The target was the high affinity cGMP-specific 3',5'-cyclic phosphodiesterase 9A-like isoform X3 from Batoidea.

Target sequence, possibly a single domain: MLSCIEYMFHSLGLVNQFNINGITLKRWLLSVQENYRENPFHNFRHSFCVTQTMHGMIQLCELQARLKPIDILILMTSAVCHDLDHPGLNNT

Starting nanobody, numbered sequentially along the chain: QVQLQESGGGLVQAGGSLRLSCAASGTSVSRINVGWYRQAPGKQREWVAGIISAGLTAYADFVKGRFTISRDNAKNTVFLQMNSLKPEDTAVYYCNRIDPFYDEDDYPWGKGTQVTVSS

Predicted structure:
């Protein structure tokens, strides 16, 4: 699952466009996965399905032609973390 | 009433280093996406680097490995470590929130912090 998410970031050009270090991306994904394991009612497999759906939607709706590259990065990272109480969505 | 305040700018010779700070109040920096931007005289403001709320870092192409964005949750602060500075890095540097559903101008800009790189 982690390698597939890495591929999705690469296939959207995000890694090259934002100069994301490959080791940093892998380490970030591992950290996210560990945080899901600390919540028994959530798992990383569900997050993978949401992320795969987001990746497909970006391609099908041609969002890369409509949104700034940073917006695409934030959408993908939000999909990966969606069950981790996304801080950007819980601004209180 | 989220507020971000820039500091740490100054005058430095080419090849030198500076560390900029973006101190947050009204929220935890772990809950927001933060970007560093810069504006040179007579030019448009441009994005430099970003840190996503989950900790992923991203950089503009011109950075070329010279800058590092980081976050210290205990200090509620985002940093921009700038190394190998060039005269073309001379600008006012700002930090602000990033949200895909809002323009960056939908959040108030701070006063910024001046970085001047002399040759």
């Amino acid at each position: 699952m982690l390698s597939c998410i890495e591929y999705m970031f690469h296939s959207l050009g995000l890694v090259n466009q934002f100069n994301i270090n490959g080791i940093t991306l892998k380490r970030w994904l591992l950290s996210v996965q560990e945080n899901y394991r600390e919540n028994p009612f959530h798992n990383f497999r569900h997050s993978f399905c949401v992320t795969q759906t987001m990746h497909g939607m970006i391609q099908l709706c041609e969002l890369q032609a409509r949104l700034k590259p940073i917006d695409i990065l934030i959408l993908m990272t939000s999909a990966v973390c969606h069950d981790l109480d996304h801080p950007g969505l819980n601004n209180t | 009433q989220v507020q971000l305040q820039e500091s740490g700018g100054g005058l430095v010779q080419a090849g030198g280093s500076l560390r900029l700070s973006c101190a947050a109040s009204g929220t935890s920096v772990s809950r927001i996406n933060v970007g560093w931007y810069r504006q040179a005289p007579g030019k448009q403001r441009e994005w430099v680097a970003g840190i996503i709320s989950a900790g992923l870092t991203a950089y503009a192409d011109f950075v070329k490995g010279r800058f590092t964005i980081s976050r210290d949750n205990a200090k509620n602060t985002v940093f921009l470590q700038m190394n190998s500075l060039k005269p073309e890095d001379t600008a006012v540097y700002y930090c602000n929130r990033i949200d895909p559903f809002y323009d960056e101008d939908d959040y108030p800009w701070g006063k910024g912090t001046q970085v001047t790189v002399s040759s």

All structures here were computed models of the target with its binder, and all binding outcomes were predicted from them rather than measured.

## Step 1: L56I and D103F

The binder received L56I in CDR2 and D103F in CDR3, and predicted affinity was lower than for the starting design. The first swap moved a side-chain branch closer to the backbone, while the second replaced a negative charge with an aromatic ring. Neither design could be placed reliably on the target, so contacts offered no explanation. The starting design remained the baseline.

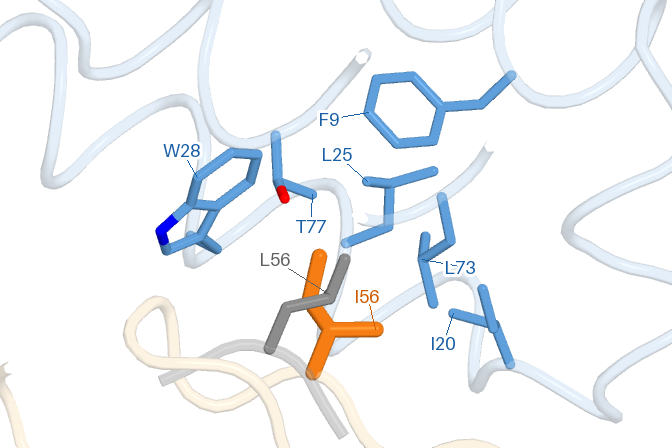
The binder's L56I swap, with the old side chain in gray, the new one in orange, and target residues including I20, L25 and W28 in blue. Each close-up shows one of several predicted models, with close polar atoms joined by dashes; only those that persist from model to model count as bonds in the text.

## Step 2: R31G and A58H

With R31G in CDR1 and A58H in CDR2, the binder was predicted to bind worse. A long, positively charged side chain disappeared at one position, and a methyl group grew into an imidazole-bearing side chain at the other. The binding geometry was still uncertain, and the effects could not be separated. Both swaps were dropped.

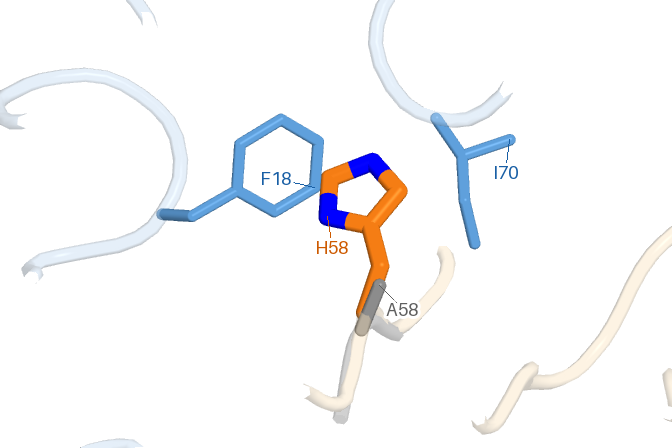
A58H near target F18 and I70, with the old binder laid onto the new pose.

## Step 3: I32F

The CDR1 swap I32F left predicted binding about the same. Phenylalanine kept the position hydrophobic while making it larger and flatter, but neither version gave a trustworthy complex from which to read contacts. The baseline kept I32.

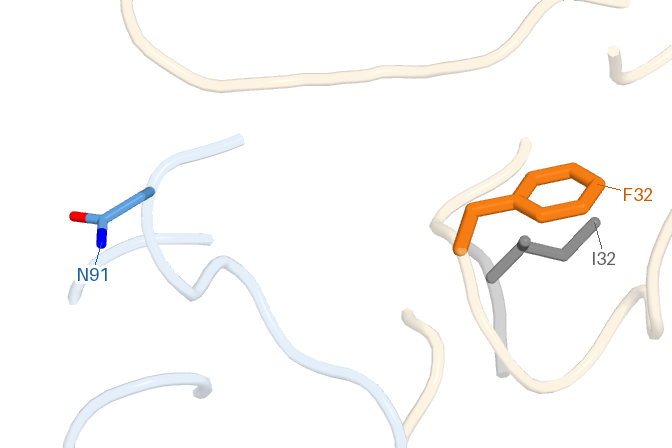
I32F shown with target N91.

## Step 4: G26L and R97L

Predicted binding was weaker when G26L in CDR1 was paired with R97L in CDR3. Leucines replaced a flexible glycine and a charged arginine, yet the added hydrophobicity brought no well-defined placement on the target. The cause of the decline stayed unknown, and neither swap was retained.

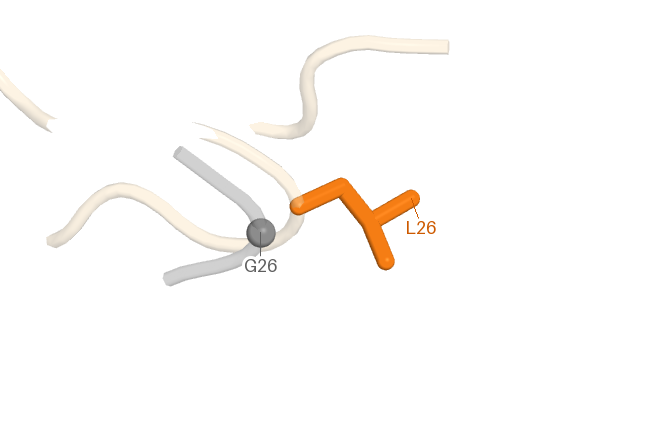
G26L, with no target residue close enough to be drawn.

## Step 5: S53I and D99E

S53I in CDR2 and D99E in CDR3 together made predicted affinity much higher. For the first time, the binder took up a well-defined position on the target. Its new I53 rested against target C81 and L89 and formed a hydrogen bond, involving backbone, with target W28. Binder E99 had no consistent partner on the target.

Replacing a small polar serine with isoleucine plausibly supplied a hydrophobic anchor for this nonpolar patch. The swaps were never tested separately, however, and E99 could have acted indirectly through the shape of CDR3. Both entered the new baseline.

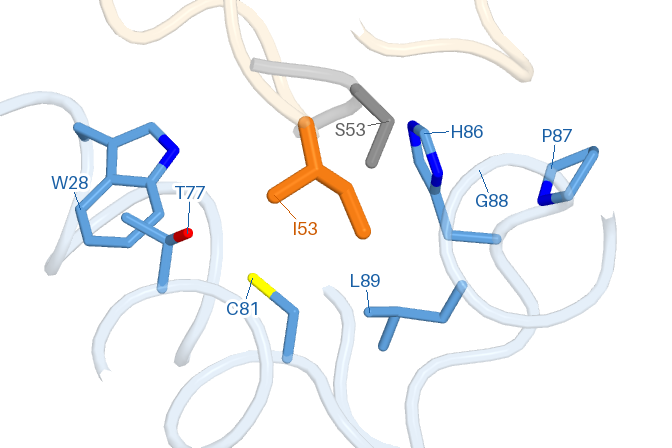
S53I among target residues including W28, T77, C81 and L89.

## Step 6: A58G and F101L

Combining A58G in CDR2 with F101L in CDR3 gave far weaker predicted binding. In the baseline, binder A58 lay against target F18. Binder F101 contacted target L67, D71 and L75 and shared a backbone hydrogen bond with D71. After the swaps, the complex could no longer be modeled with confidence.

Both changes removed nonpolar surface from the interface. Glycine lacked alanine's methyl group and allowed more backbone motion, while leucine lacked the broad face of phenylalanine. Either loss might have been responsible, and the baseline kept both original residues.

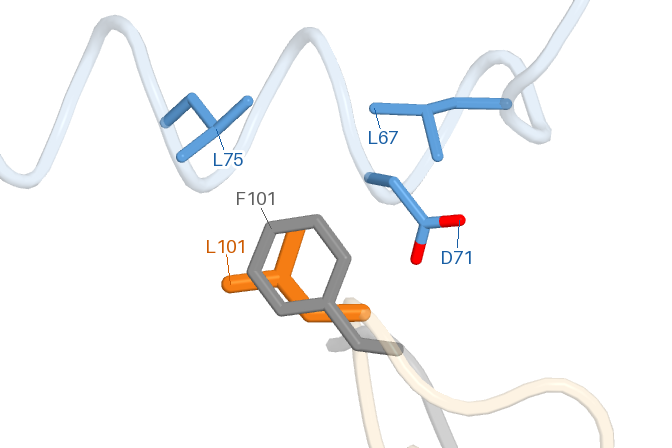
F101L beside target L67, D71 and L75.

## Step 7: S28K and A54M

The binder carrying S28K in CDR1 and A54M in CDR2 was predicted to bind better. Binder position 28 made no lasting contact as either serine or lysine. At position 54, alanine had reached only target W28, whereas methionine also reached S31 and V32 along the target helix and L84 in a loop.

Elsewhere, binder R31 gained contact with target H86, and binder L56 with target T24. Binder I52 lost its packing with target I74, and binder Y102 lost a backbone hydrogen bond to target K68. A long, flexible methionine covering a largely nonpolar surface was the likeliest explanation for the gain, although a contribution from the lysine could not be excluded. Both swaps were carried forward.

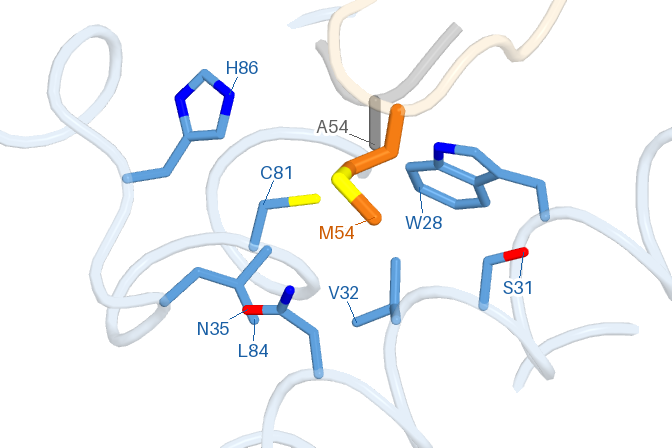
A54M with target residues including W28, S31, V32 and L84.

## Step 8: L56I and Y59F

Two CDR2 swaps, L56I and Y59F, left predicted affinity much lower. Binder L56 had nestled among target I20, T24, L25 and W28. Binder Y59 had made a backbone-to-backbone hydrogen bond with target F18 and another backbone hydrogen bond with N19. The variant had no dependable binding geometry.

Phenylalanine could in principle have preserved main-chain bonding, so suspicion fell on the altered branching at position 56, which may have fitted the hydrophobic patch poorly. This pair alone could not establish that, and the baseline was unchanged.

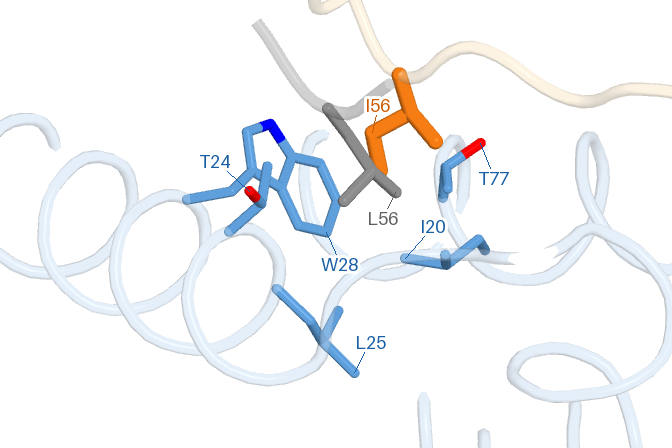
L56I alongside target I20, T24, L25, W28 and T77.

## Step 9: I52L

Predicted binding was stronger after the single CDR2 swap I52L. Isoleucine had contacted target T77, and leucine kept that contact while adding L73, one helical turn away. Binder Y102 recovered its backbone hydrogen bond to target K68, although binder L56 lost contact with target T24.

The two isomers had the same size and similar hydrophobicity, which pointed to shape as the cause. Branching farther from the backbone probably let leucine meet the target helix more fully. L52 became part of the baseline.

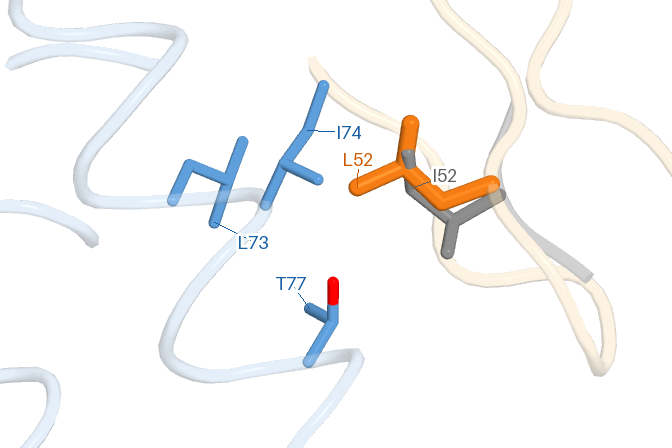
I52L next to target L73, I74 and T77.

## Step 10: P100G

With P100G in CDR3, predicted affinity was lower. The proline ring had sat against target I74, but glycine only grazed I74 and D71. The swap probably cost both nonpolar packing and the backbone stiffness that helped position the neighboring binder residue, F101. Proline was kept.

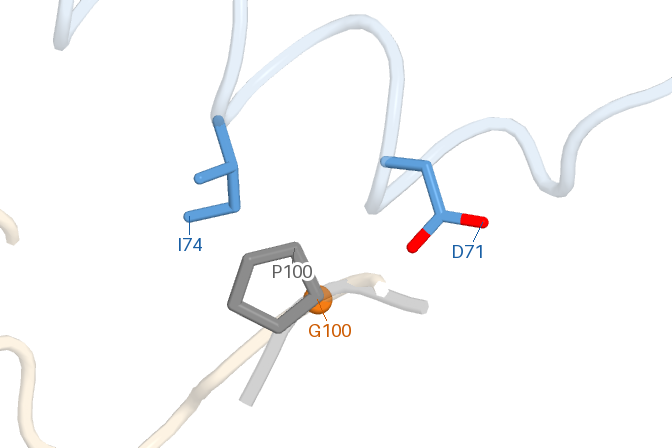
P100G shown with target D71 and I74.

## Step 11: D103T

The CDR3 variant D103T was predicted to bind worse. Aspartate had made no persistent contact, and threonine merely brushed target K68. Binder N33 and L52 both gained packing with target I74, but binder F101 lost its packing with target D71.

The aspartate may have supported the loop's conformation, or offered a longer-range attraction to the target lysine. The contacts did not settle this, but the added ones were evidently not enough to compensate. The baseline retained D103.

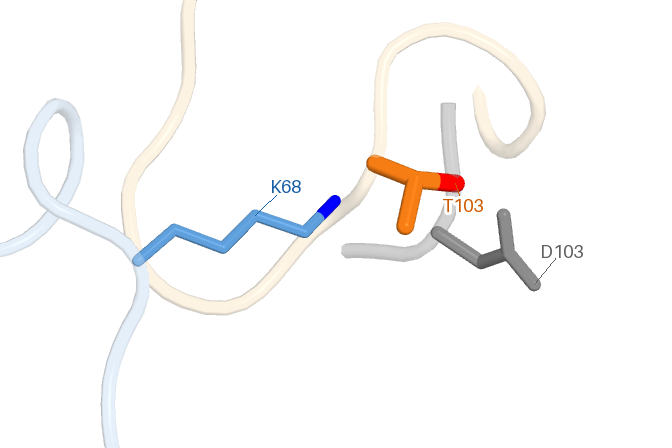
D103T near target K68.

## Step 12: V29A

Predicted affinity was essentially unchanged by V29A in CDR1. Neither valine nor the smaller alanine engaged the target consistently, which fitted a position contributing little to the interface. The swap was not adopted.

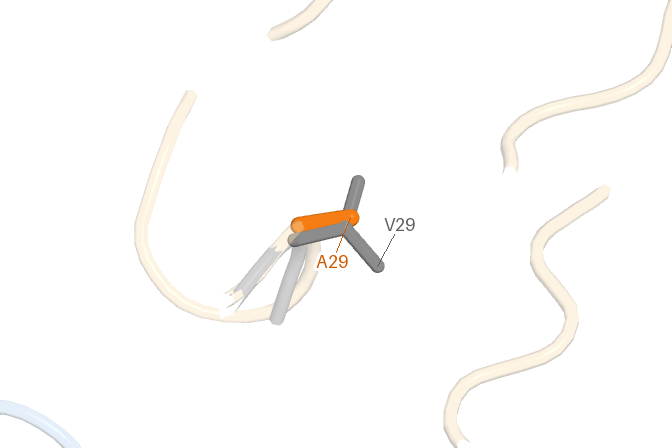
V29A, with no target residue near enough to appear.

## Step 13: N33Q and G55K

N33Q in CDR1 and G55K in CDR2 resulted in weaker predicted binding. Binder N33 had only skimmed target I74, and the longer glutamine made similarly faint contact with I74 and T77. Binder G55 had lightly touched target W28, while lysine found no stable partner.

Nearby packing also shifted. Target T77 gained contact with binder I53 but lost it with L52, and binder L56 lost target L25. Replacing glycine may have distorted CDR2 between its hydrophobic contact residues, though the glutamine could also have disturbed the area around T77. Neither swap was kept.

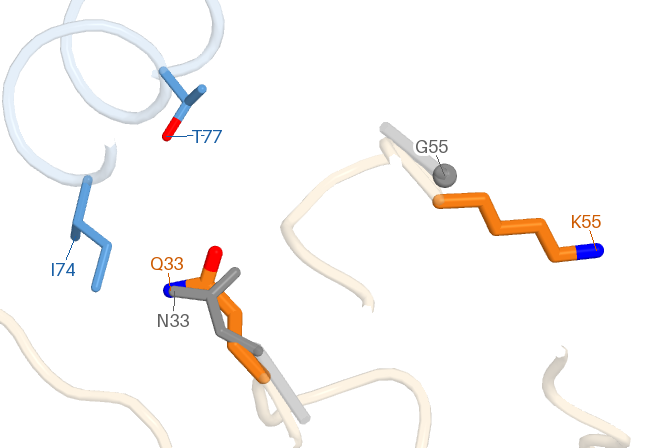
N33Q and G55K shown with target I74 and T77.

## Step 14: L56Y and I98D

When L56Y in CDR2 accompanied I98D in CDR3, the binder was predicted to bind far worse. Binder L56 had contacted target I20, L25 and W28, and binder I98 had leaned on target I70 and I74. No reliable placement survived the swaps.

Each change had a plausible cost. Tyrosine may have been too bulky for the leucine's site, and aspartate would have put a charge against two nonpolar side chains. Their shares could not be determined, and the baseline stood.

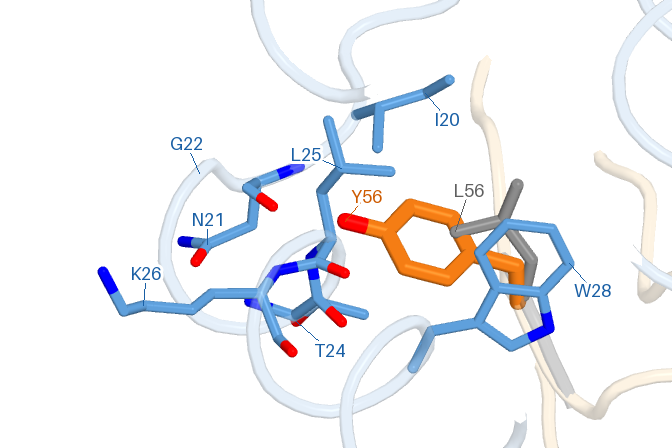
L56Y with the variant laid onto the earlier design's pose, near target residues including I20, T24, L25 and W28.

## Step 15: Y59F

On its own, the CDR2 swap Y59F left predicted binding about level with the baseline. Phenylalanine preserved the backbone hydrogen bonds with target F18 and N19, and binder K64 gained a contact with N19. The tyrosine hydroxyl therefore appeared dispensable.

This result implicated L56I as the main cause of the large loss in step 8, with the caveat that the baseline had since acquired L52. Y59 stayed in place.

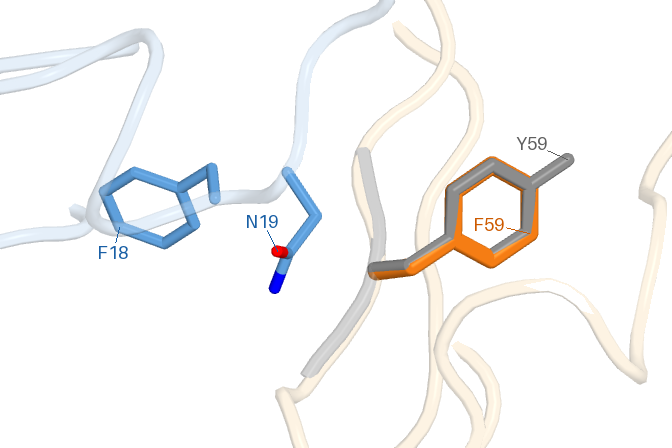
Y59F beside target F18 and N19.

## Step 16: R31W and L56Y

Predicted affinity was far lower with R31W in CDR1 and L56Y in CDR2. In this baseline, binder R31 no longer held a regular target contact, whereas L56 lay against target I20, L25 and W28. The variant's position on the target became uncertain, and both swaps were discarded.

L56Y had now appeared in two large losses with different partners. Together with the L56I results, this suggested that the site needed leucine's particular shape, although no swap at position 56 was ever tested alone.

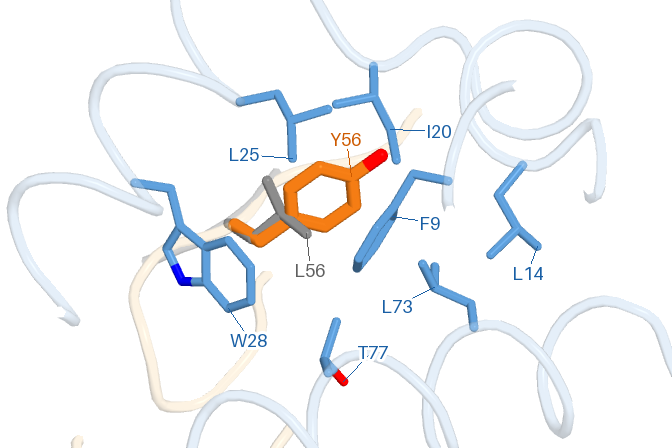
L56Y among target residues including I20, L25, W28 and L73, with the variant laid onto the earlier design's pose.

## The final design

The best design was the baseline established in step 9. It carried S28K, I52L, S53I, A54M and D99E, had a confidently modeled interface, and was predicted to bind far better than the starting nanobody.

Final sequence: QVQLQESGGGLVQAGGSLRLSCAASGTKVSRINVGWYRQAPGKQREWVAGILIMGLTAYADFVKGRFTISRDNAKNTVFLQMNSLKPEDTAVYYCNRIEPFYDEDDYPWGKGTQVTVSS

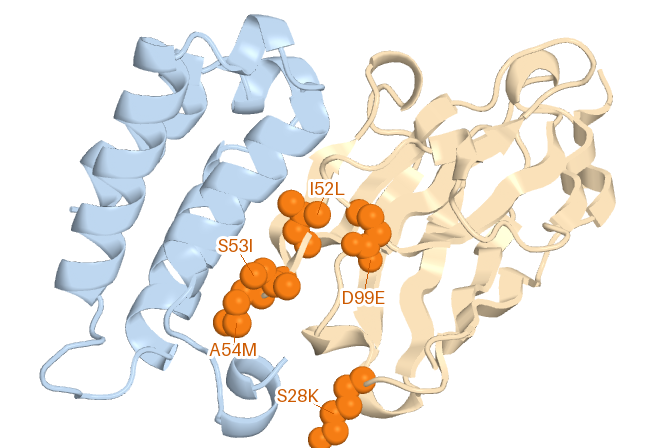
The whole final complex, with the target in pale blue, the binder in pale orange, and side chains that differ from the start as orange spheres.

## What the predictions favored

The predictions favored a hydrophobic CDR2 shaped to the target's helices. Leucine at binder position 52, against target L73 and T77, was the only improvement isolated by a single swap. Isoleucine at 53 met target C81, and a long methionine at 54 spanned target W28, V32, N35, C81 and L84. Both also had backbone hydrogen bonds with W28. They arrived alongside binder E99 and K28 respectively, whose own value remained unknown. Leucine appeared to suit position 56, against target I20, L25 and W28.

Around target F18 and N19, the models combined nonpolar packing with hydrogen bonds. Binder A58 and framework W47 contacted F18, framework D61 bonded to N19, and position 59 made its backbone bonds with either tyrosine or phenylalanine. In CDR3, the favored arrangement placed nonpolar I98 against target I70 and I74, a rigid P100 against I74, and aromatic F101 against L67, D71 and L75. Binder Y102 added a backbone hydrogen bond to target K68.

Single swaps argued against glycine at binder position 100 and threonine at 103. Paired swaps gave less specific warnings against isoleucine or tyrosine at 56, a charge at 98, smaller side chains at 58 and 101, and larger ones at 33 and 55. Added hydrophobicity alone did not ensure stronger predicted binding, and the models favored nonpolar side chains whose length and branching matched the target surface they faced.